A minibinder against altronate oxidoreductase

The binder covered a surface of altronate oxidoreductase, from Gammaproteobacteria, made up of the N-terminal strand, adjoining helices rich in lysine and arginine, and a loop bearing aromatic and aliphatic side chains. The structures were modeled rather than measured, so every effect on binding described here is a prediction.

Target sequence: MLIVDDIKPYKERKVAILNGAHTALVPVAFQAGLDTVGEAMNDAEICSFVEKAIYQEIIPVLDLPRDELASFASAVTGRFRNPYIKHQLLSIALNGMTKYRTRILPQLLAGQKKEGALPTRLTFALAALIAFYRGERNGENYPVQDDAEWMESYKALWAQHRDAQITTGELVKAVLSVESHWEQDLTKVPGLVDRVTQDLDAILRDGMRAAVKPLC

Starting binder, 68 residues: GEVMTRGEFFEKVNDTVQEKAKRAGLEGDEEKLAEISRLWLLFNDTFDETDDADKLIDIFDQLLDVFN

In silico complex, binder last:
Amino acid sequence: MLIVDDIKPYKERKVAILNGAHTALVPVAFQAGLDTVGEAMNDAEICSFVEKAIYQEIIPVLDLPRDELASFASAVTGRFRNPYIKHQLLSIALNGMTKYRTRILPQLLAGQKKEGALPTRLTFALAALIAFYRGERNGENYPVQDDAEWMESYKALWAQHRDAQITTGELVKAVLSVESHWEQDLTKVPGLVDRVTQDLDAILRDGMRAAVKPLC
Amino acid sequence: GEVMTRGEFFEKVNDTVQEKAKRAGLEGDEEKLAEISRLWLLFNDTFDETDDADKLIDIFDQLLDVFN
């Protein structure tokens, strides 16, 4: 058997759709009380959020035929529903900051450039990711694993936030200004700090399910 | 033939994993299911990290060993 390289588009659609769906899904579904990818895909609201992120926000910014992308996305989501493959959301969450930068951020920036407005679900996924680094669900701690610098930064930022030493907006700005991670200053993306702050405040105030519901 | 793209290989492995995981689940073989899930996640991550097809083939060979 001989394996040859794809034409470039296959890897782009896999990373953007399959990997992007996982990365957007994980912090939202886990903080909504779910533990596996299969559970998330069988939850009507969470599944709708993910599918709308794929079809309304990811696919439109990919330079590939829409019917082929739609067929690929349908196959991906169908396979996520296999009840015998139990992918733990916490296992997929590993190194979530790098996964967001490489898998979702390109489509967020492309969508903003194309439409003049932030993709709302991909932006919400960033707020949900920041919330995930609190390491707490319904009063119970869960493990968060990432590079030592991110673990130290999030520990300090969330402690300061709990002690009312910084606002949610100040926490978001601190995360988005880390150019060594983002390879740019994301605080300069029009509206991004404000929208992520708004979404994160909604998550903290109302819980994940109420916060995500307008996007389902 | 025996020639396929990396993408065609990914889809073949994915289809095989879905079928074998279902079979192991119906047999109640939780150890096999855990290995299939671990190796499938590794296959996915390796596919993204490198263009080296030999690494993908090595992981698939490990999956084949688990399937038996």
């Amino acid at each position: 058997m001989l394996i040859v390289d794809d034409i470039k588009p296959y890897k782009e659609r896999k990373v953007a759709i399959l990997n992007g769906a996982h990365t957007a899904l994980v912090p939202v579904a886990f903080q909504a009380g779910l533990d596996t990818v299969g559970e998330a895909m069988n939850d009507a609201e969470i599944c709708s959020f993910v599918e709308k992120a794929i079809y309304q926000e990811i696919i439109p910014v990919l330079d590939l035929p829409r019917d082929e992308l739609a067929s690929f996305a349908s196959a991906v989501t169908g396979r996520f529903r296999n009840p015998y493959i139990k992918h733990q959301l916490l296992s997929i969450a590993l190194n979530g900051m790098t996964k967001y930068r490489t898998r979702i951020l390109p489509q967020l920036l492309a969508g903003q450039k194309k439409e003049g407005a932030l993709p709302t679900r991909l932006t919400f996924a960033l707020a949900a990711l920041i919330a995930f680094y609190r390491g707490e669900r319904n009063g119970e701690n869960y493990p968060v694993q990432d590079d030592a610098e991110w673990m130290e930064s999030y520990k300090a930022l969330w402690a300061q936030h709990r002690d009312a030493q910084i606002t949610t907006g100040e926490l978001v700005k601190a995360v988005l200004s880390v150019e060594s991670h983002w390879e740019q200053d994301l605080t300069k993306v029009p509206g991004l700090v404000d929208r992520v702050t708004q979404d994160l405040d909604a998550i903290l105030r109302d819980g994940m399910r109420a916060a995500v519901k307008p996007l389902c | 033939g025996e020639v396929m793209t990396r993408g065609e290989f990914f889809e073949k492995v994915n289809d095989t994993v879905q079928e074998k995981a279902k079979r192991a689940g119906l047999e109640g073989d939780e150890e096999k299911l855990a290995e299939i899930s671990r190796l499938w996640l590794l296959f996915n991550d390796t596919f993204d990290e490198t263009d080296d097809a030999d690494k993908l083939i090595d992981i698939f060979d490990q999956l084949l060993d688990v399937f038996n």

The binder began with a short strand, followed by three helices. Its strand paired with target L2 and V4, its first helix ran past target Y10, K14 and R79 toward Y84, and its second helix set acidic residues against target K14 and R103. Each round made one or more replacements in the current lead and was compared with it.

1. W40F, in the binder's second helix, was predicted to improve binding greatly. The tryptophan had only grazed target H87, whereas the phenylalanine packed against it. Binder S37 also gained a hydrogen bond to H87, and binder L41 settled against target H87 and I92, although binder Q18 lost a backbone hydrogen bond to target N82. The smaller ring probably let the helix sit closer to the target. This design became the current lead.

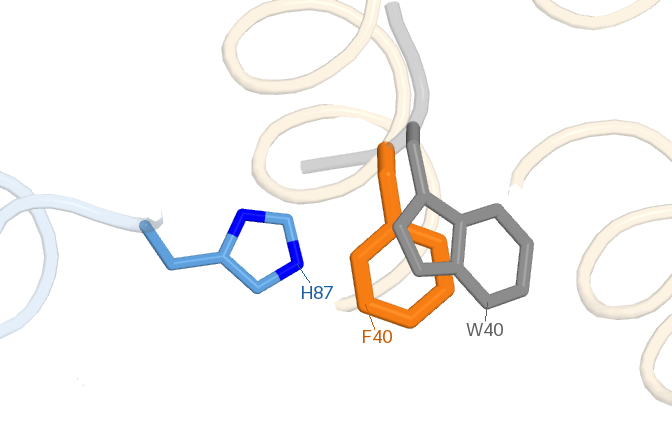
W40F beside target H87, with the old side chain in gray, the new one in orange and target residues in blue. In every panel, a dashed line is a polar contact in that particular model; the description keeps to bonds found in a majority of the models.

2. L33I, earlier in the same helix, came out far behind in the prediction and was discarded. The leucine had made only marginal contact with target Y84, and the variant could not be placed on the target with confidence. So slight a contact does not explain the loss, though a β-branched side chain may have suited the helix less well.

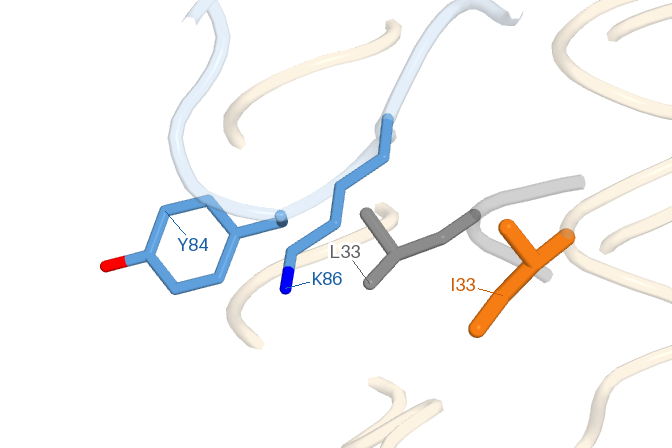
L33I with target Y84 and K86.

3. Q18R, in the first helix, made the binder much less likely to bind, by the model. The glutamine had packed against target R79 and N82 and hydrogen-bonded to N82, while the arginine hardly reached N82. The binder shifted, and its F10 came away from target Y10, K14 and L18. A positive charge beside target R79 was plausibly repelled. The current lead was retained.

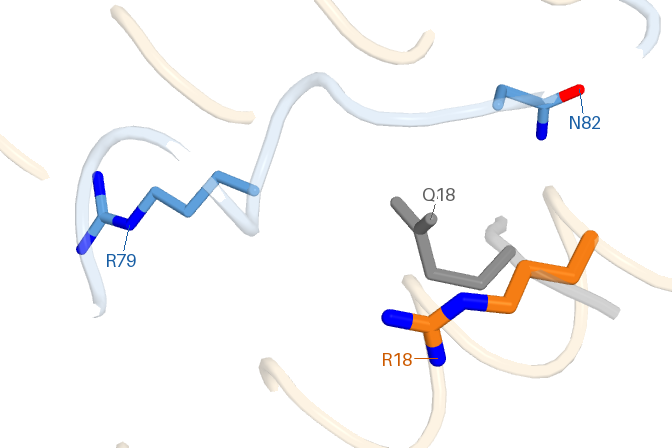
Q18R with target R79 and N82.

4. L26Y, at the end of the first helix, was computed to be strongly unfavorable and was not kept. The leucine had rested against target Y84, but with tyrosine no reliable binding mode emerged. The larger, more rigid side chain may not have fitted there.

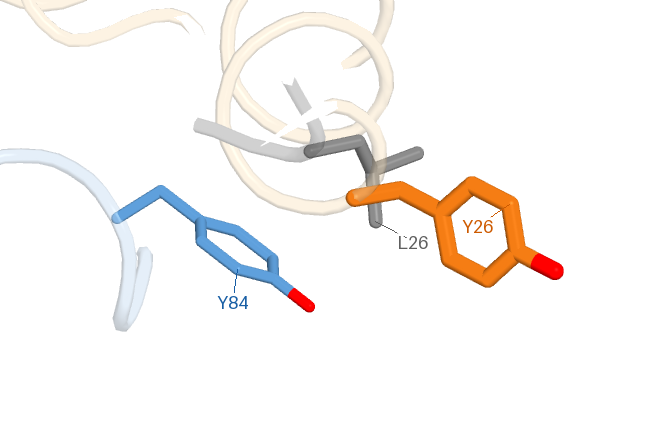
L26Y with target Y84.

5. F10H, E11L and F47Y together were predicted to impair binding severely. Both binder phenylalanines had lain against target Y10 and K14, with F10 also reaching target L18. Binder E11 had formed a hydrogen bond to target Y10 and a salt bridge with target R79. The variant had no dependable placement and was dropped. It made a nonpolar patch more polar and removed a charge pair, but the effects could not be separated.

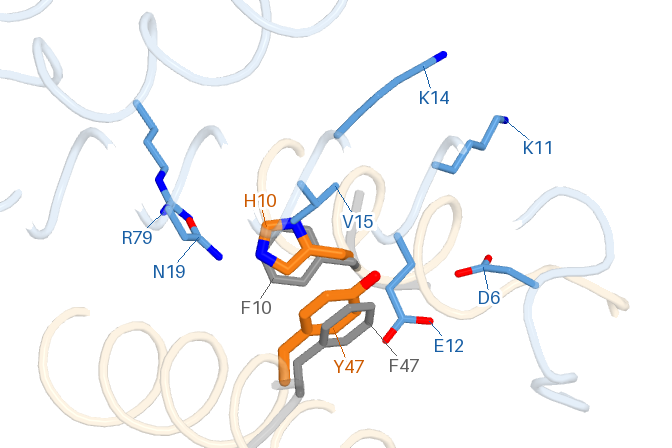
F47Y and F10H amid target D6, K11, E12, K14, V15, N19 and R79.

6. F9L, in the first helix, was predicted to be harmless, with no clear gain. The phenylalanine had touched target M1 and I3, and the leucine kept only I3. Binder F10 lost target Y10 and binder I57 lost target I3, while binder R6 gained a salt bridge with target D6. These changes may have offset one another. The current lead kept F9.

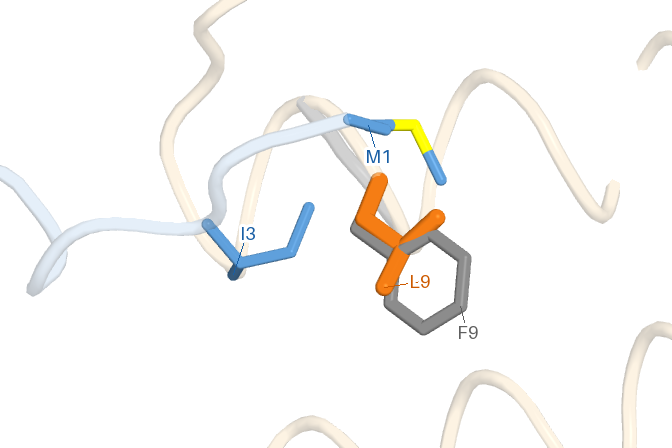
F9L with target M1 and I3.

7. The combination of I36F, F47K and A53F came out far behind in the prediction. Binder I36 had brushed target I85, F47 had packed against target Y10 and K14, and A53, in the third helix, had met target I3. The model found no convincing complex, and the set was rejected. Lysine near the basic target K14 or crowding by either new ring could have been responsible.

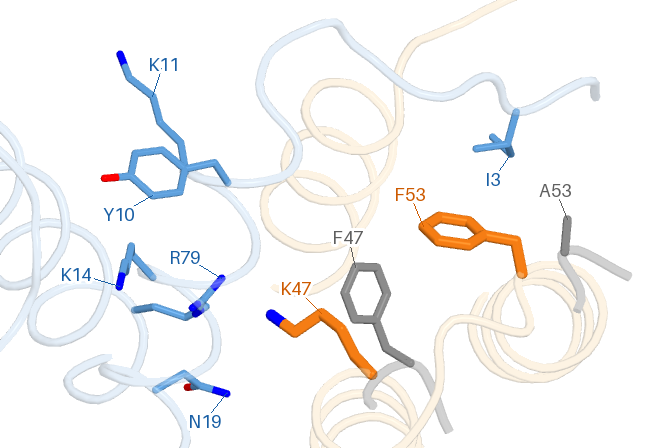
F47K and A53F near target I3, Y10, K11, K14, N19 and R79.

8. M4E, in the binder's strand, left predicted binding essentially unchanged and was not adopted. The glutamate lost the methionine's packing against target I3 but preserved the backbone hydrogen bonds to target L2 and V4. Elsewhere, the salt bridge from binder D15 to target R79 disappeared. The position seemed to contribute mainly through its backbone.

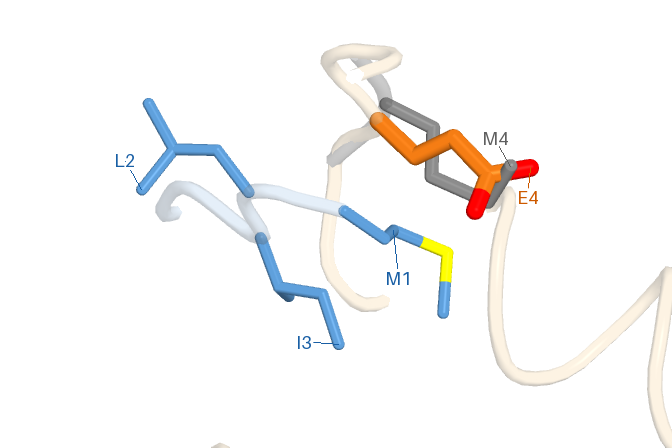
M4E alongside target M1, L2 and I3.

9. N14Q, in the first helix, was predicted to be helpful and was carried forward. Both amides packed against target R79, and the new contacts arose farther away, where binder Q18 and I36 reached target I85. Glutamine is longer than asparagine and more at home in a helix, so it may have seated this segment better.

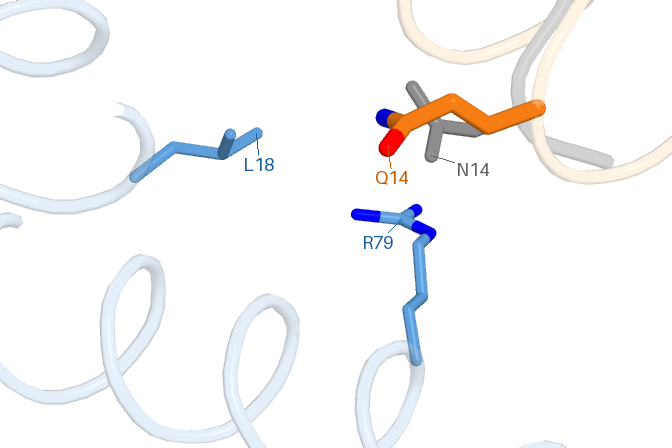
N14Q with target L18 and R79.

10. R6H, at the start of the first helix, was computed to be unfavorable. The arginine had packed against target I3 and D5 and made a backbone hydrogen bond to target V4. The histidine kept I3, touched target I7 and hydrogen-bonded to D5, and binder F47, D48 and D51 added contacts with target I7 or V15. However, the bond to V4 was gone, as were those from binder T5 and G7 to target D6. Disruption at the end of the paired strands probably outweighed the gains, and R6 stayed.

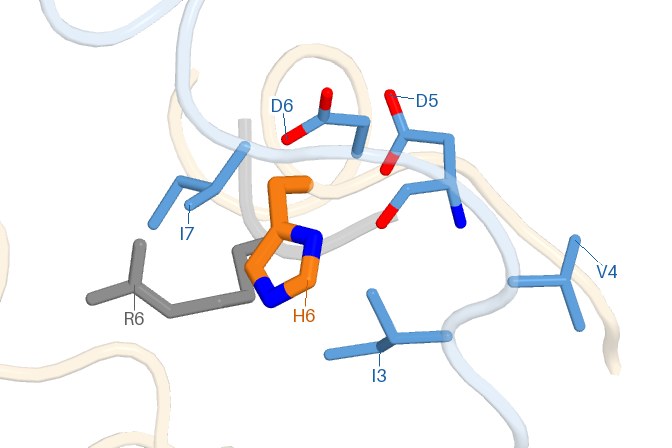
R6H with target I3, V4, D5, D6 and I7.

11. With V17I, L41N and D48R, the binder was far less likely to bind, by the model. Binder V17 had skimmed target I85, and L41 had packed against target S91 and I92. Binder D48 had formed a salt bridge with target K14 and hydrogen bonds to target N19 and, through the backbone, K11. The variant's position was uncertain, and it was set aside. Charge reversal beside K14 and loss of the nonpolar leucine were both plausible causes, but neither was tested alone.

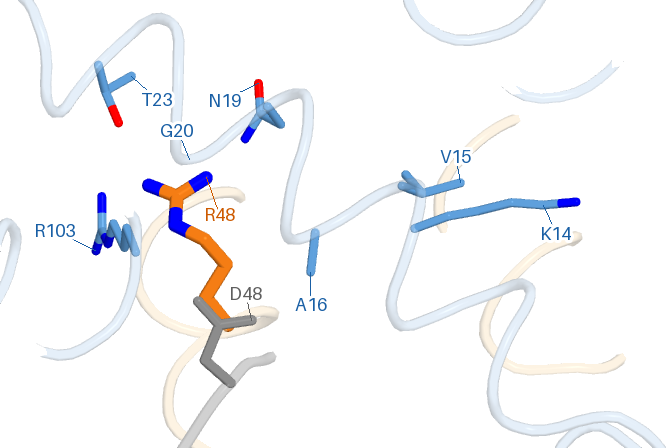
D48R among target K14, V15, A16, N19, G20, T23 and R103.

12. M4I, Q18E and D51E together came out ahead in the prediction, giving a new current lead. The isoleucine retained the methionine's strand pairing and contact with target M1. Binder residue 18 exchanged packing on target N82 and I85 for packing and a salt bridge with target R79. In a binder loop, D51 had lacked a stable partner, and E51 lay near the like-charged target D5. Binder V17 and L26 gained target I85 and Y84, respectively, and binder D45 paired with target K99, while binder I36 lost I85. The bridge to R79 was consistent with round 3, although no single replacement could be credited.

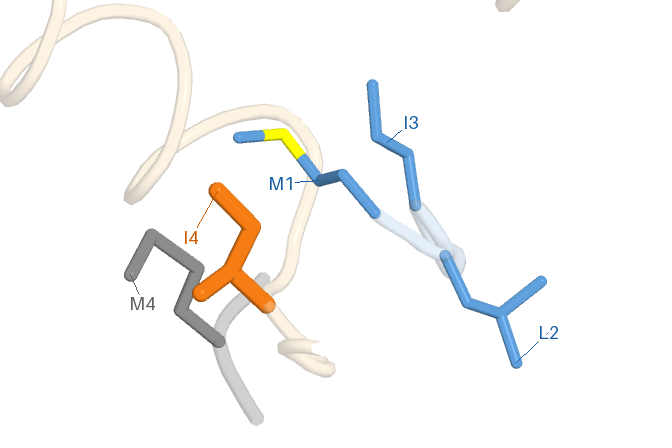
M4I alongside target M1, L2 and I3.

13. T5I, in the binder's strand, was predicted to be very harmful and was rejected. The threonine had packed against target D5 and D6 and hydrogen-bonded to D6, whereas the isoleucine only grazed target I7. Binder E2, V3 and I4 lost contacts with target M1 or L2, despite gains by binder E11 at target Y10 and binder E18 at target N82. The hydroxyl probably helped hold the strand in place.

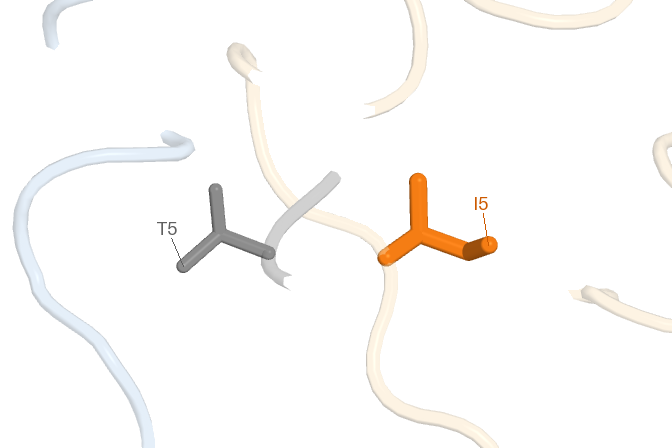
T5I, with the old binder overlaid on the new pose and no target residue near enough to be drawn.

14. L41V, in the second helix, was predicted to impair binding greatly and was not retained. The leucine had packed against target H87 and I92, while the valine touched S91 and I92. Binder E18 and I36 gained target N82 and I85, but binder V17, L26 and F60 lost target I85, Y84 and M1, respectively. The shorter side chain apparently could not span the site, which may have altered the binder's seating.

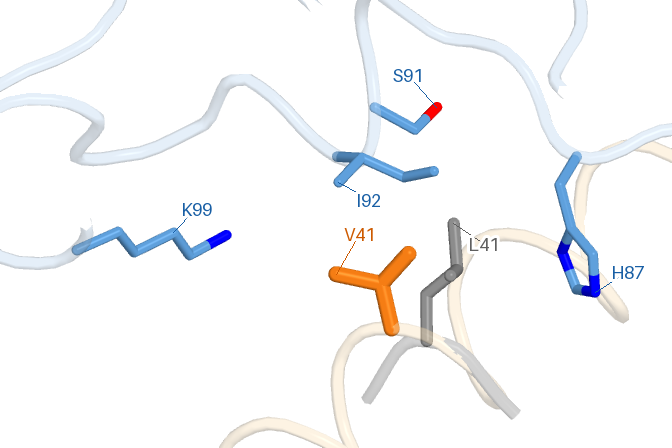
L41V with target H87, S91, I92 and K99.

15. L41Y was computed to be strongly unfavorable as well. The tyrosine kept the leucine's contacts with target H87 and I92 and added packing and a hydrogen bond with target H22. Binder E11 and E18 gained target Y10 and N82, but binder A21 moved from target Y84 to I85, and binder V17 and L26 lost I85 and Y84. The ring may have pushed the binder out of alignment with this loop. Leucine was kept.

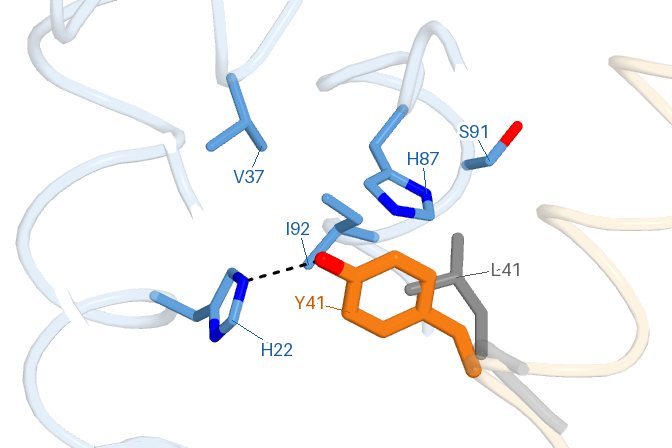
L41Y with target H22, V37, H87, S91 and I92.

The best design was that of round 12, which carried M4I, N14Q, Q18E, W40F and D51E. It came out far ahead of the starting binder in the prediction, with a confidently modeled interface.

Final binder: GEVITRGEFFEKVQDTVEEKAKRAGLEGDEEKLAEISRLFLLFNDTFDETEDADKLIDIFDQLLDVFN

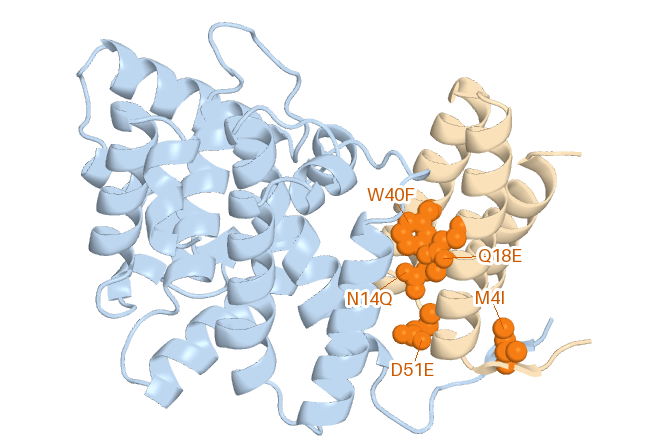
The final complex, with the target in pale blue, the binder in pale orange and side chains that differ from the start as orange spheres.

For this target, the predictions favored a binder strand paired with target L2 and V4, secured near target D6 by threonine at binder position 5 and arginine at 6. Binder positions 4 and 9 tolerated the single replacements tried. Around target H87 and I92, size appeared decisive, with phenylalanine preferred to tryptophan at binder position 40 and leucine to valine or tyrosine at 41. Leucines at binder positions 26 and 33, near target Y84, were best left alone, and glutamine was favored at position 14, against target R79.

The best model also placed binder F10 and F47 on target Y10 and K14, and met the basic surface with acids: binder E11, D15 and E18 faced target R79, and binder D45 and D48 faced target K14, K99 and R103 between them. Support for these came mostly from contacts and combined replacements. The predictions argued against adding positive charge opposite this surface, removing the hydroxyl at binder position 5, or accepting extra local contacts at the expense of strand pairing or packing on target Y84.